Researcher: The target is low molecular weight phosphotyrosine protein phosphatase: RCLRAKMAEQAPKSVLFVCLGNICRSPIAEAVFRKLVTDQNVSDKWRIDSAATSTYEVGNPPDYRGQNCMKKHGVPMNHVARQVTKEDFVTFDYMLCMDESNLRDLTRKSHQVNNSKAKIELLGSYDPQKQLIIEDPYYGNESDFETVYQQCLRCCRAFLEKAH

The starting nanobody is: ELQLVESGGGLVQAGGSLTVSCAASGFTLSSYNMHWSRQAPGKERELVATINIVGSTYYADTVKGRFTISRDNAKNTLYLQMNSLKPEDTAMYYCARVDTSRGHYIYWGQGTQVTVSG

Backbone model:
């Protein structure tokens, strides 16, 4: 009786990390956040995923440079790129995206959805160092992926603390 | 010079099969992520299937198990084999090439109409 009441009392919070292609930035944010909640023993209180605003990379794994970056930092990352769906806007509490183009696209899509509940925000708005934009490293190098990782780590820590 | 020409559309009975083709010219098809999308009247264009440069495929849930994307590199042609067709599969089917070399954009073909009756 107690276990069932406890489960009914506290629905898990949910976050969807979003970028253009879902292979470079949002899988890193997803992986980082999943590790943070796991390390704090609160993974059962969170539903975590990532998705793309476009179809460019649907079906592809994360960029190999991002995979290498996550291995270097000991952060597990397993994902297959998918597109944001209309259902995402009604099932996720937060949709945290990487840049202004992502934000514009998500905002436009949310207007096409009845009963959208998701809070659509830039992940970088949580950065204590005030680096608002997490730039796309696709055309960059391994150091750009390290920059993305560090930004995601700071932002996800702050987001977790604030969202409780 | 770059061209994507779809063909093979037509009228088919529900439960039937149809293969649509996309002949590519001006580029090597296997060097790009390619996909099929479709658009029914009054609806938004939706992704149907993708094939990436290493041959891995992805399918929309609505067609999974019924449709197969493939390519013939010798003919520089992309295919969509559609089985167990339903009336809701009625749409204009578009071949697309994804370009990520200097920005992200999609080159679309003109489309081929598939109509499923019954």
């Amino acid at each position: 009786r107690c276990l069932r009441a406890k489960m009914a009392e506290q629905a898990p919070k949910s976050v969807l990390f979003v970028c253009l292609g879902n292979i470079c930035r949002s899988p890193i944010a997803e992986a980082v956040f999943r590790k943070l909640v796991t390390d704090q023993n609160v993974s059962d209180k969170w539903r975590i995923d990532s998705a793309a605003t476009s179809t460019y990379e649907v079906g592809n794994p994360p960029d190999y440079r991002g995979q290498n970056c996550m291995k270097k930092h000991g952060v597990p990352m397993n994902h297959v790129a998918r597109q944001v769906t209309k259902e995402d806007f009604v099932t996720f509490d937060y949709m945290l995206c990487m840049d202004e183009s992502n934000l514009r696209d998500l905002t436009r899509k949310s207007h096409q959805v009845n009963n959208s509940k998701a809070k659509i925000e830039l992940l970088g708005s949580y950065d204590p160092q005030k680096q608002l934009i997490i730039e796309d490293p696709y055309y960059g190098n391994e150091s750009d992926f390290e920059t993305v990782y560090q930004q995601c780590l700071r932002c996800c820590r702050a987001f977790l603390e604030k969202a409780h | 010079e770059l061209q994507l020409v779809e063909s093979g559309g037509g009228l088919v009975q529900a439960g039937g099969s149809l293969t649509v083709s996309c002949a590519a010219s001006g580029f090597t098809l296997s060097s790009y992520n390619m996909h099929w999308s479709r658009q029914a009247p009054g609806k938004e264009r939706e992704l149907v299937a993708t094939i990436n440069i290493v041959g891995s495929t992805y399918y929309a849930d609505t067609v999974k198990g019924r449709f197969t994307i493939s390519r013939d590199n010798a003919k520089n042609t992309l295919y969509l084999q559609m089985n167990s067709l339903k009336p809701e599969d009625t749409a204009m089917y578009y071949c697309a090439r994804v370009d990520t070399s200097r920005g992200h954009y999609i080159y679309w073909g003109q489309g081929t109409q598939v109509t499923v009756s019954g």

Modeller: Nothing here is measured; every structure and every effect on binding is a computed prediction.

Researcher: Numbering sequentially along each chain, the first variant makes binder edits N52Q and Y58W in CDR2. The start has no reliable pose to give contacts. Is predicted binding preserved, improved, or reduced?

Modeller: Reduced, so the start remains the incumbent. Both side chains grow, but neither design docks convincingly, so contacts cannot explain the drop.

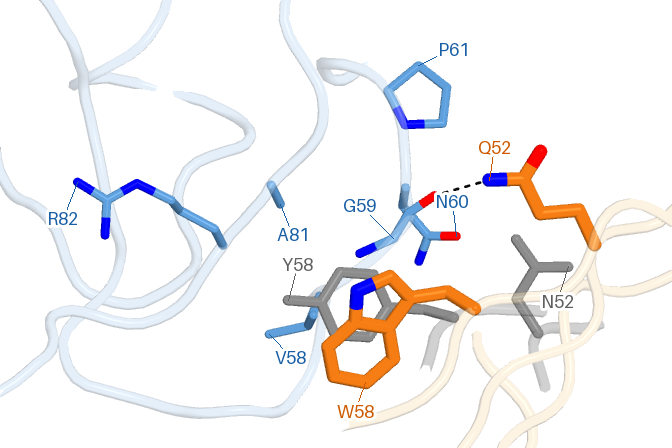
Binder edits N52Q and Y58W, with old side chains gray and new ones orange, beside target V58, G59, N60 and R82 in blue. The close-ups each come from a single predicted structure, whose polar contacts are dashed; some don't hold up in repeat predictions, and the text doesn't count them.

Researcher: Consider H104R in the binder's CDR3, where the histidine's contacts are likewise unknown. Does it raise, lower, or preserve modelled binding?

Modeller: It raises it greatly, and this variant becomes the incumbent. A well-defined pose appears, with R104 lying against target L20, Y56 and Y138, making a backbone hydrogen bond to Y56 and a salt bridge with D136. Arginine probably suits this site because its long stem can rest on hydrophobic side chains while its charged tip reaches the aspartate. Histidine is shorter and mostly neutral.

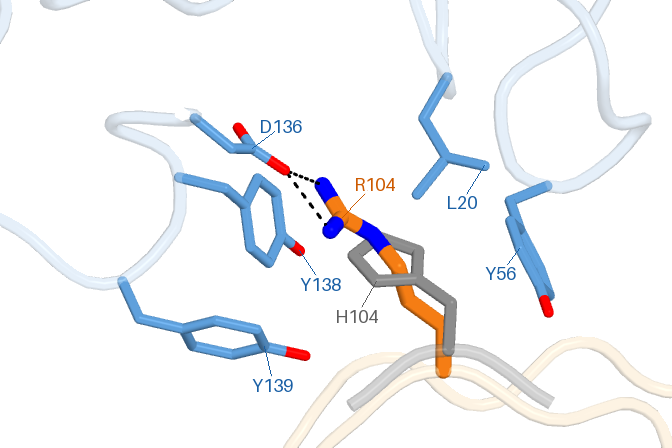
Binder edit H104R with target L20, Y56, D136 and Y138.

Researcher: Binder N33, in CDR1, only grazes target Y56, E57 and N60. Does the N33W variant lose or gain affinity relative to the incumbent?

Modeller: It loses a great deal of predicted affinity and has no dependable pose. The indole is probably too bulky to fit against this target loop.

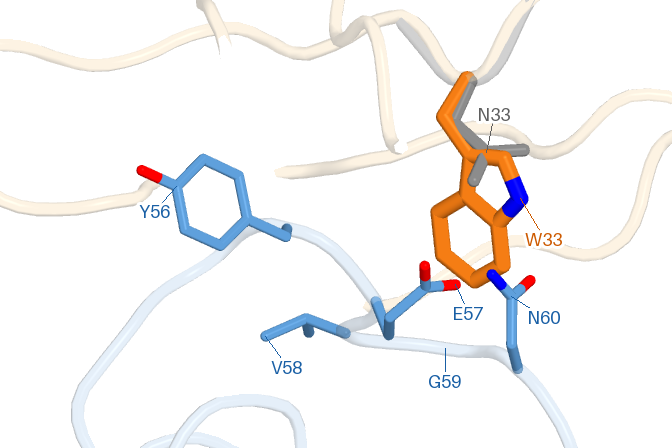
Binder edit N33W, overlaid on the earlier pose, with target Y56, E57 and N60.

Researcher: Binder Y58 rests against target V58, G59 and R82. Does Y58N weaken binding?

Modeller: Yes, severely, according to the prediction, and the docking becomes uncertain. A small polar amide presumably cannot cover the surface that the ring does.

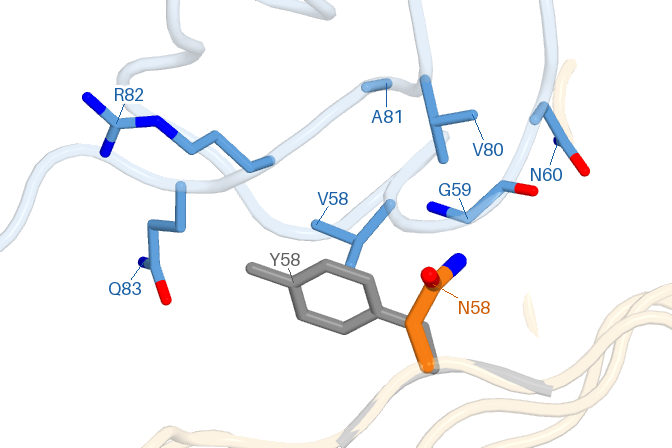
Binder edit Y58N, overlaid on the earlier pose, with target V58, G59 and R82.

Researcher: Binder H35 in CDR1 brushes target T55, and binder Y105 in CDR3 brushes target Y56. Is the variant with H35F and Y105W better, worse, or tied?

Modeller: Far worse in predicted binding, with no settled pose. Either larger ring might crowd the interface, and phenylalanine lacks histidine's hydrogen-bonding nitrogens, but the two effects cannot be separated.

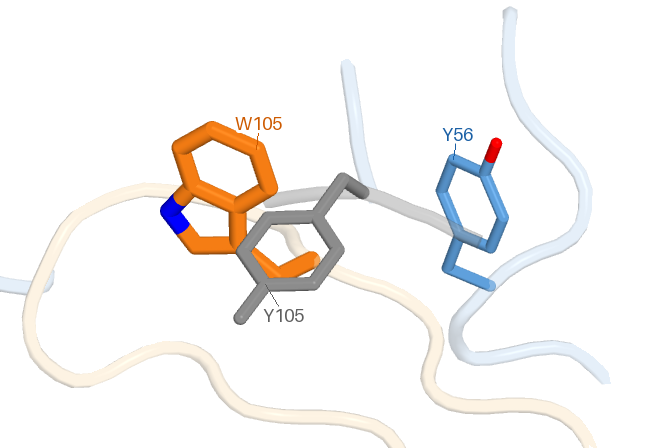
Binder edit Y105W with target Y56.

Researcher: Y58L replaces the binder's ring on target V58, G59 and R82, while R104G removes the side chain meeting target L20, Y56, Y138 and D136. Is binding preserved, improved, or reduced?

Modeller: Predicted binding is sharply reduced, and no clear pose remains. Losing arginine's packing and charge is a plausible cause, though leucine may also be a poor substitute for the flat ring.

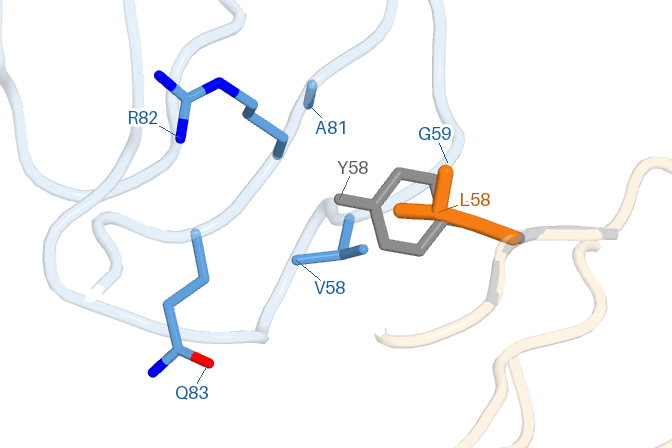
Binder edit Y58L, overlaid on the earlier pose, with target V58, G59 and R82.

Researcher: Consider H35A with R104F, changing the binder's light contact with target T55 and its partner for target D136. Does the pair raise, lower, or preserve binding?

Modeller: It lowers computed binding steeply, and the nanobody cannot be placed reliably. Phenylalanine cannot form the salt bridge, and alanine may leave a gap. This variant alone does not tell us which matters.

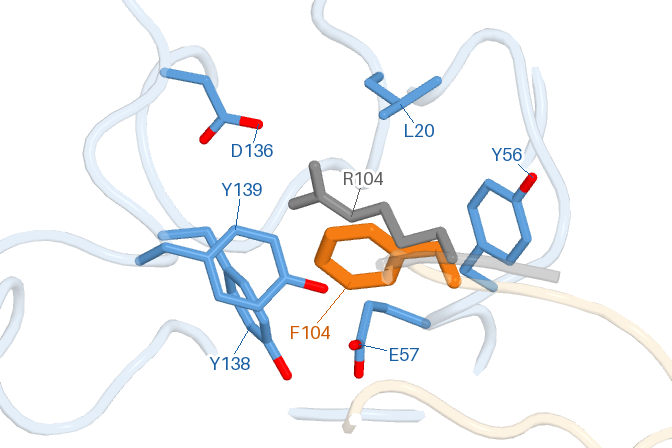
Binder edit R104F, overlaid on the earlier pose, with target L20, Y56, D136 and Y138.

Researcher: Binder N52 hydrogen-bonds to target N60, and binder G103 in CDR3 makes a backbone hydrogen bond to target Y139. Does N52Q with G103K lose or gain affinity?

Modeller: It is predicted to lose heavily, with no trustworthy pose. Glutamine's extra carbon could misplace the amide, or lysine could disturb the CDR3 loop. Both variants containing N52Q fare badly, but each carries a second edit.

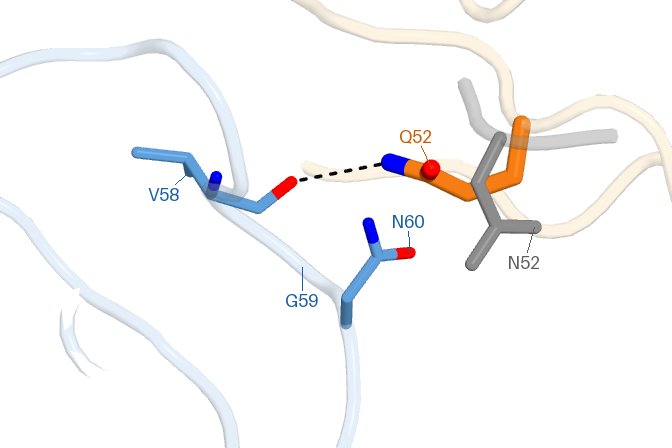
Binder edit N52Q with target V58, G59 and N60.

Researcher: Binder R104 sits among target L20, Y56 and Y138 and pairs with D136. Does R104F on its own weaken binding?

Modeller: Yes, modelled binding falls a long way and the pose is lost, even with binder H35 intact. A hydrophobic ring appears insufficient here, which suggests that the site needs arginine's charge and reach.

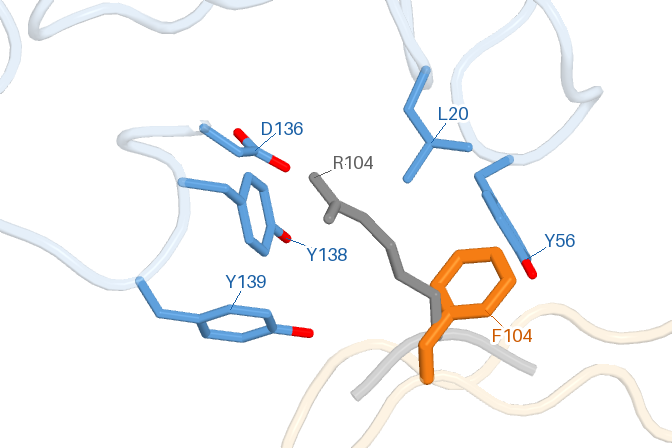
Binder edit R104F, overlaid on the earlier pose, with target L20, Y56, D136 and Y138.

Researcher: Binder T100, in CDR3, lies against target Y138, hydrogen-bonds to it, and makes a backbone hydrogen bond to target Y139. Tag T100E as better, worse, or a tie.

Modeller: Worse, by a wide predicted margin, and without a definite pose. Compact threonine seems to fit closely against the tyrosines. Glutamate is longer and brings a negative charge toward the loop carrying target D136.

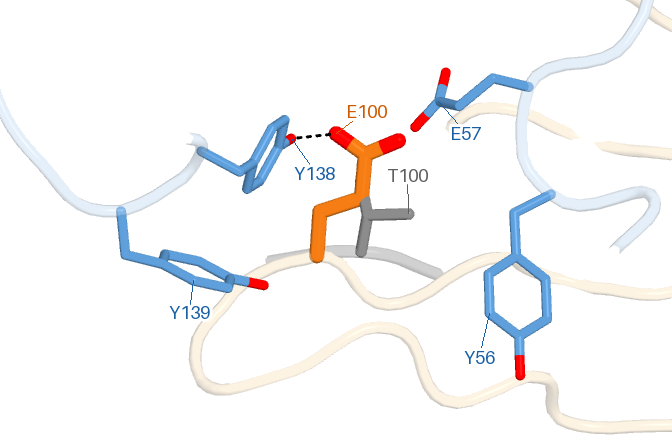
Binder edit T100E with target Y56, E57, Y138 and Y139.

Researcher: N52F and Y58T alter the binder's hydrogen-bond partner for target N60 and its ring over target V58, G59 and R82. Is binding preserved, improved, or reduced?

Modeller: Greatly reduced in the prediction, with the docking unresolved. Phenylalanine cannot replace the amide's hydrogen bond, and threonine offers less surface than tyrosine, so either or both could be responsible.

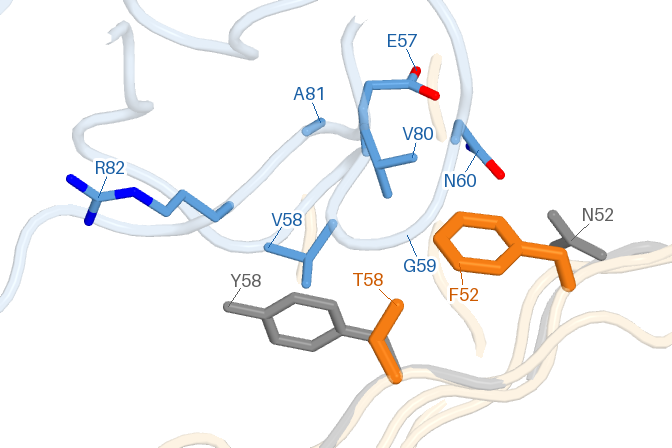
Binder edits N52F and Y58T, overlaid on the earlier pose, with target V58, G59, N60 and R82.

Researcher: Consider Y58F with T100E. The binder's tyrosine meets target V58, G59 and R82, and its threonine meets target Y138 and Y139. Does this raise, lower, or preserve binding?

Modeller: It lowers expected binding drastically, leaving no credible pose. T100E does that alone, so we cannot tell whether the hydroxyl of binder Y58 matters.

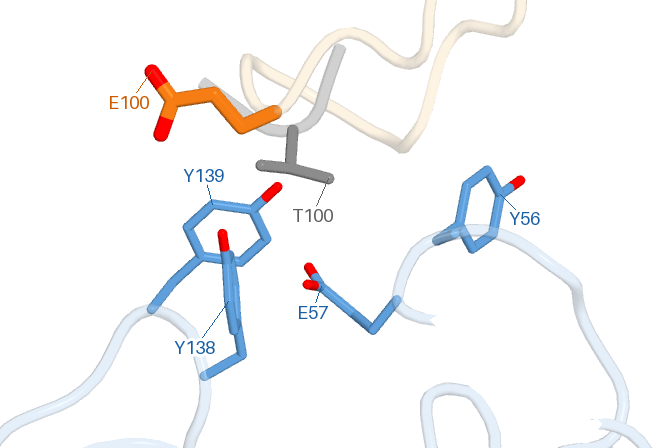
Binder edit T100E, overlaid on the earlier pose, with target Y138 and Y139.

Researcher: In CDR3, binder D99 has no consistent target contact, while G103 has its backbone bond to target Y139. Does the variant with D99E and G103F lose or gain affinity?

Modeller: It gains predicted affinity, and both edits join H104R in the incumbent. E99 still has no lasting partner on the target and F103 keeps the same backbone bond, so the contacts do not explain the gain. An effect on loop shape is possible, but neither edit can be credited alone.

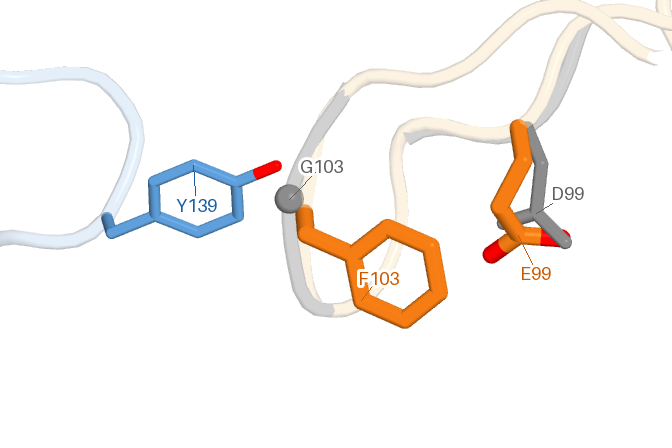
Binder edits D99E and G103F with target Y139.

Researcher: Binder Y105 makes only glancing contact with target Y56. Does Y105F weaken binding?

Modeller: No, computed binding looks about the same, and the incumbent keeps Y105. Phenylalanine skims target Y56 just as lightly, suggesting that the hydroxyl adds little.

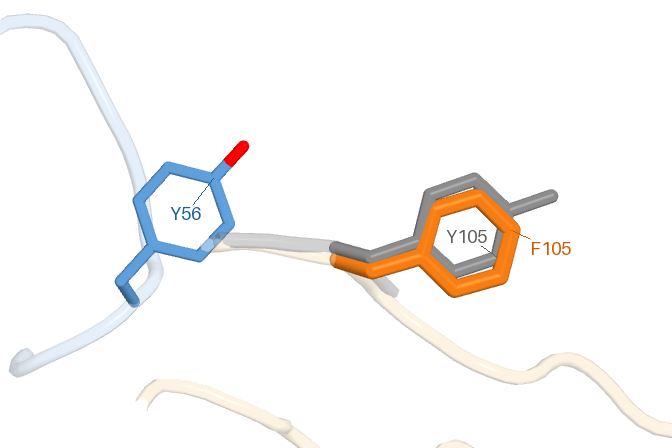
Binder edit Y105F with target Y56.

Researcher: Binder N33 grazes target Y56, E57 and N60, and binder F103 has the backbone bond to target Y139. Is N33Q with F103I better, worse, or tied?

Modeller: Better in predicted binding, so both edits are carried forward. Q33 hydrogen-bonds to target N60 and the backbone of target V58, while I103 keeps only faint contact with target Y139. Elsewhere, binder H35 gains a hydrogen bond to the backbone of target T55, and binder R104 regains its backbone bond to target Y56. Glutamine plausibly reaches partners that asparagine cannot, without tryptophan's bulk, although its share of the gain is not isolated.

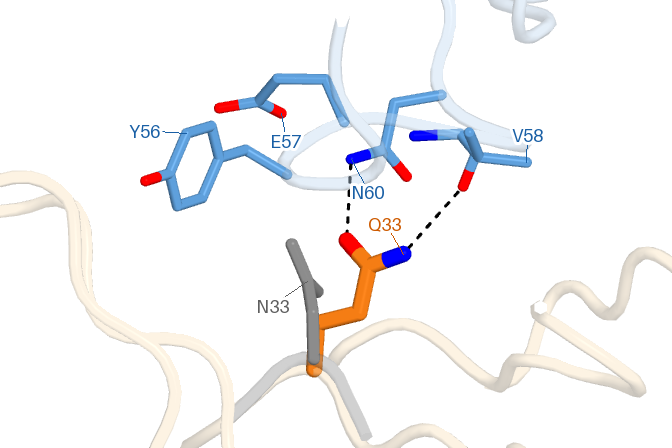
Binder edit N33Q with target Y56, E57, V58 and N60.

Researcher: Binder Y58 now rests on target V58 and G59, and binder R102 in CDR3 just reaches target Y139. Is binding preserved, improved, or reduced following Y58N and R102G?

Modeller: Modelled binding is much reduced and the pose is uncertain, so the incumbent stays. Y58N alone is very damaging in the earlier variant and probably suffices here. Glycine might also loosen CDR3.

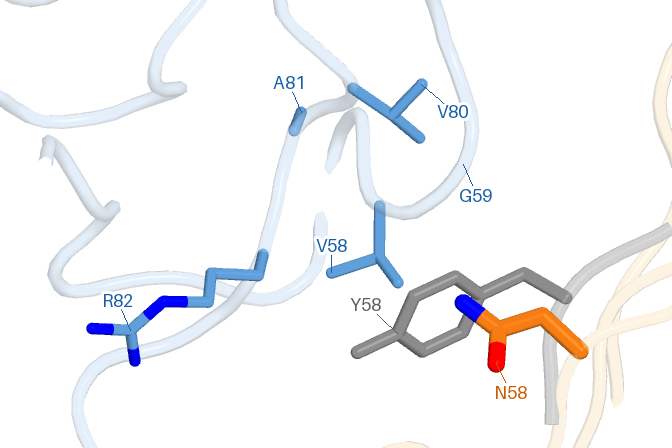
Binder edit Y58N with target V58, G59 and R82.

Researcher: Which design is best overall?

Modeller: The incumbent, which carries N33Q, D99E, G103I and H104R relative to the start. It has a confidently modelled interface and is predicted to bind far better than the start: ELQLVESGGGLVQAGGSLTVSCAASGFTLSSYQMHWSRQAPGKERELVATINIVGSTYYADTVKGRFTISRDNAKNTLYLQMNSLKPEDTAMYYCARVETSRIRYIYWGQGTQVTVSG

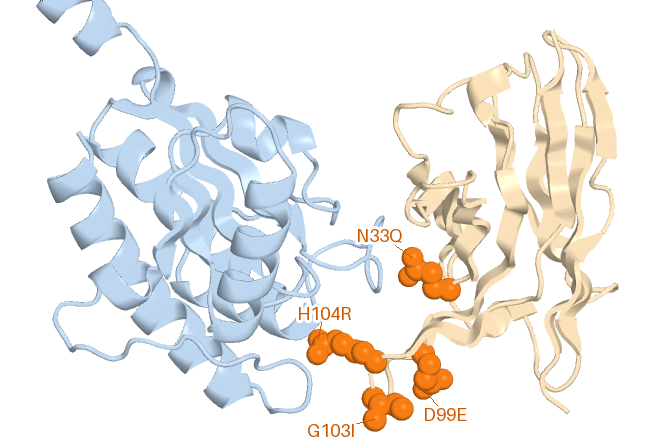
The whole final complex, with the target pale blue, the binder pale orange and side chains that differ from the start as orange spheres.

Researcher: What does this target want from a binder?

Modeller: Above all, the predictions favor arginine at binder position 104, lying across target L20, Y56 and Y138 and pairing with D136. Nearby they favor a small hydroxyl side chain, binder T100, bonding to target Y138 and Y139, with the hydrophobic binder residues V98 and I106 against target Y56.

Along the target loop from T55 to N60, they favor hydrogen-bonding side chains of suitable length, namely binder Q33, H35 and N52. They also favor an aromatic ring at binder position 58 over target V58 and G59, with binder T50 and framework L47 adding to the packing on that valine.

They argue against histidine or phenylalanine at binder position 104, glutamate at 100, tryptophan at 33 and asparagine at 58. Binder positions 99 and 103 allow some change, and 105 accepts phenylalanine, but position 33 shows that a light contact need not mean room for a large side chain.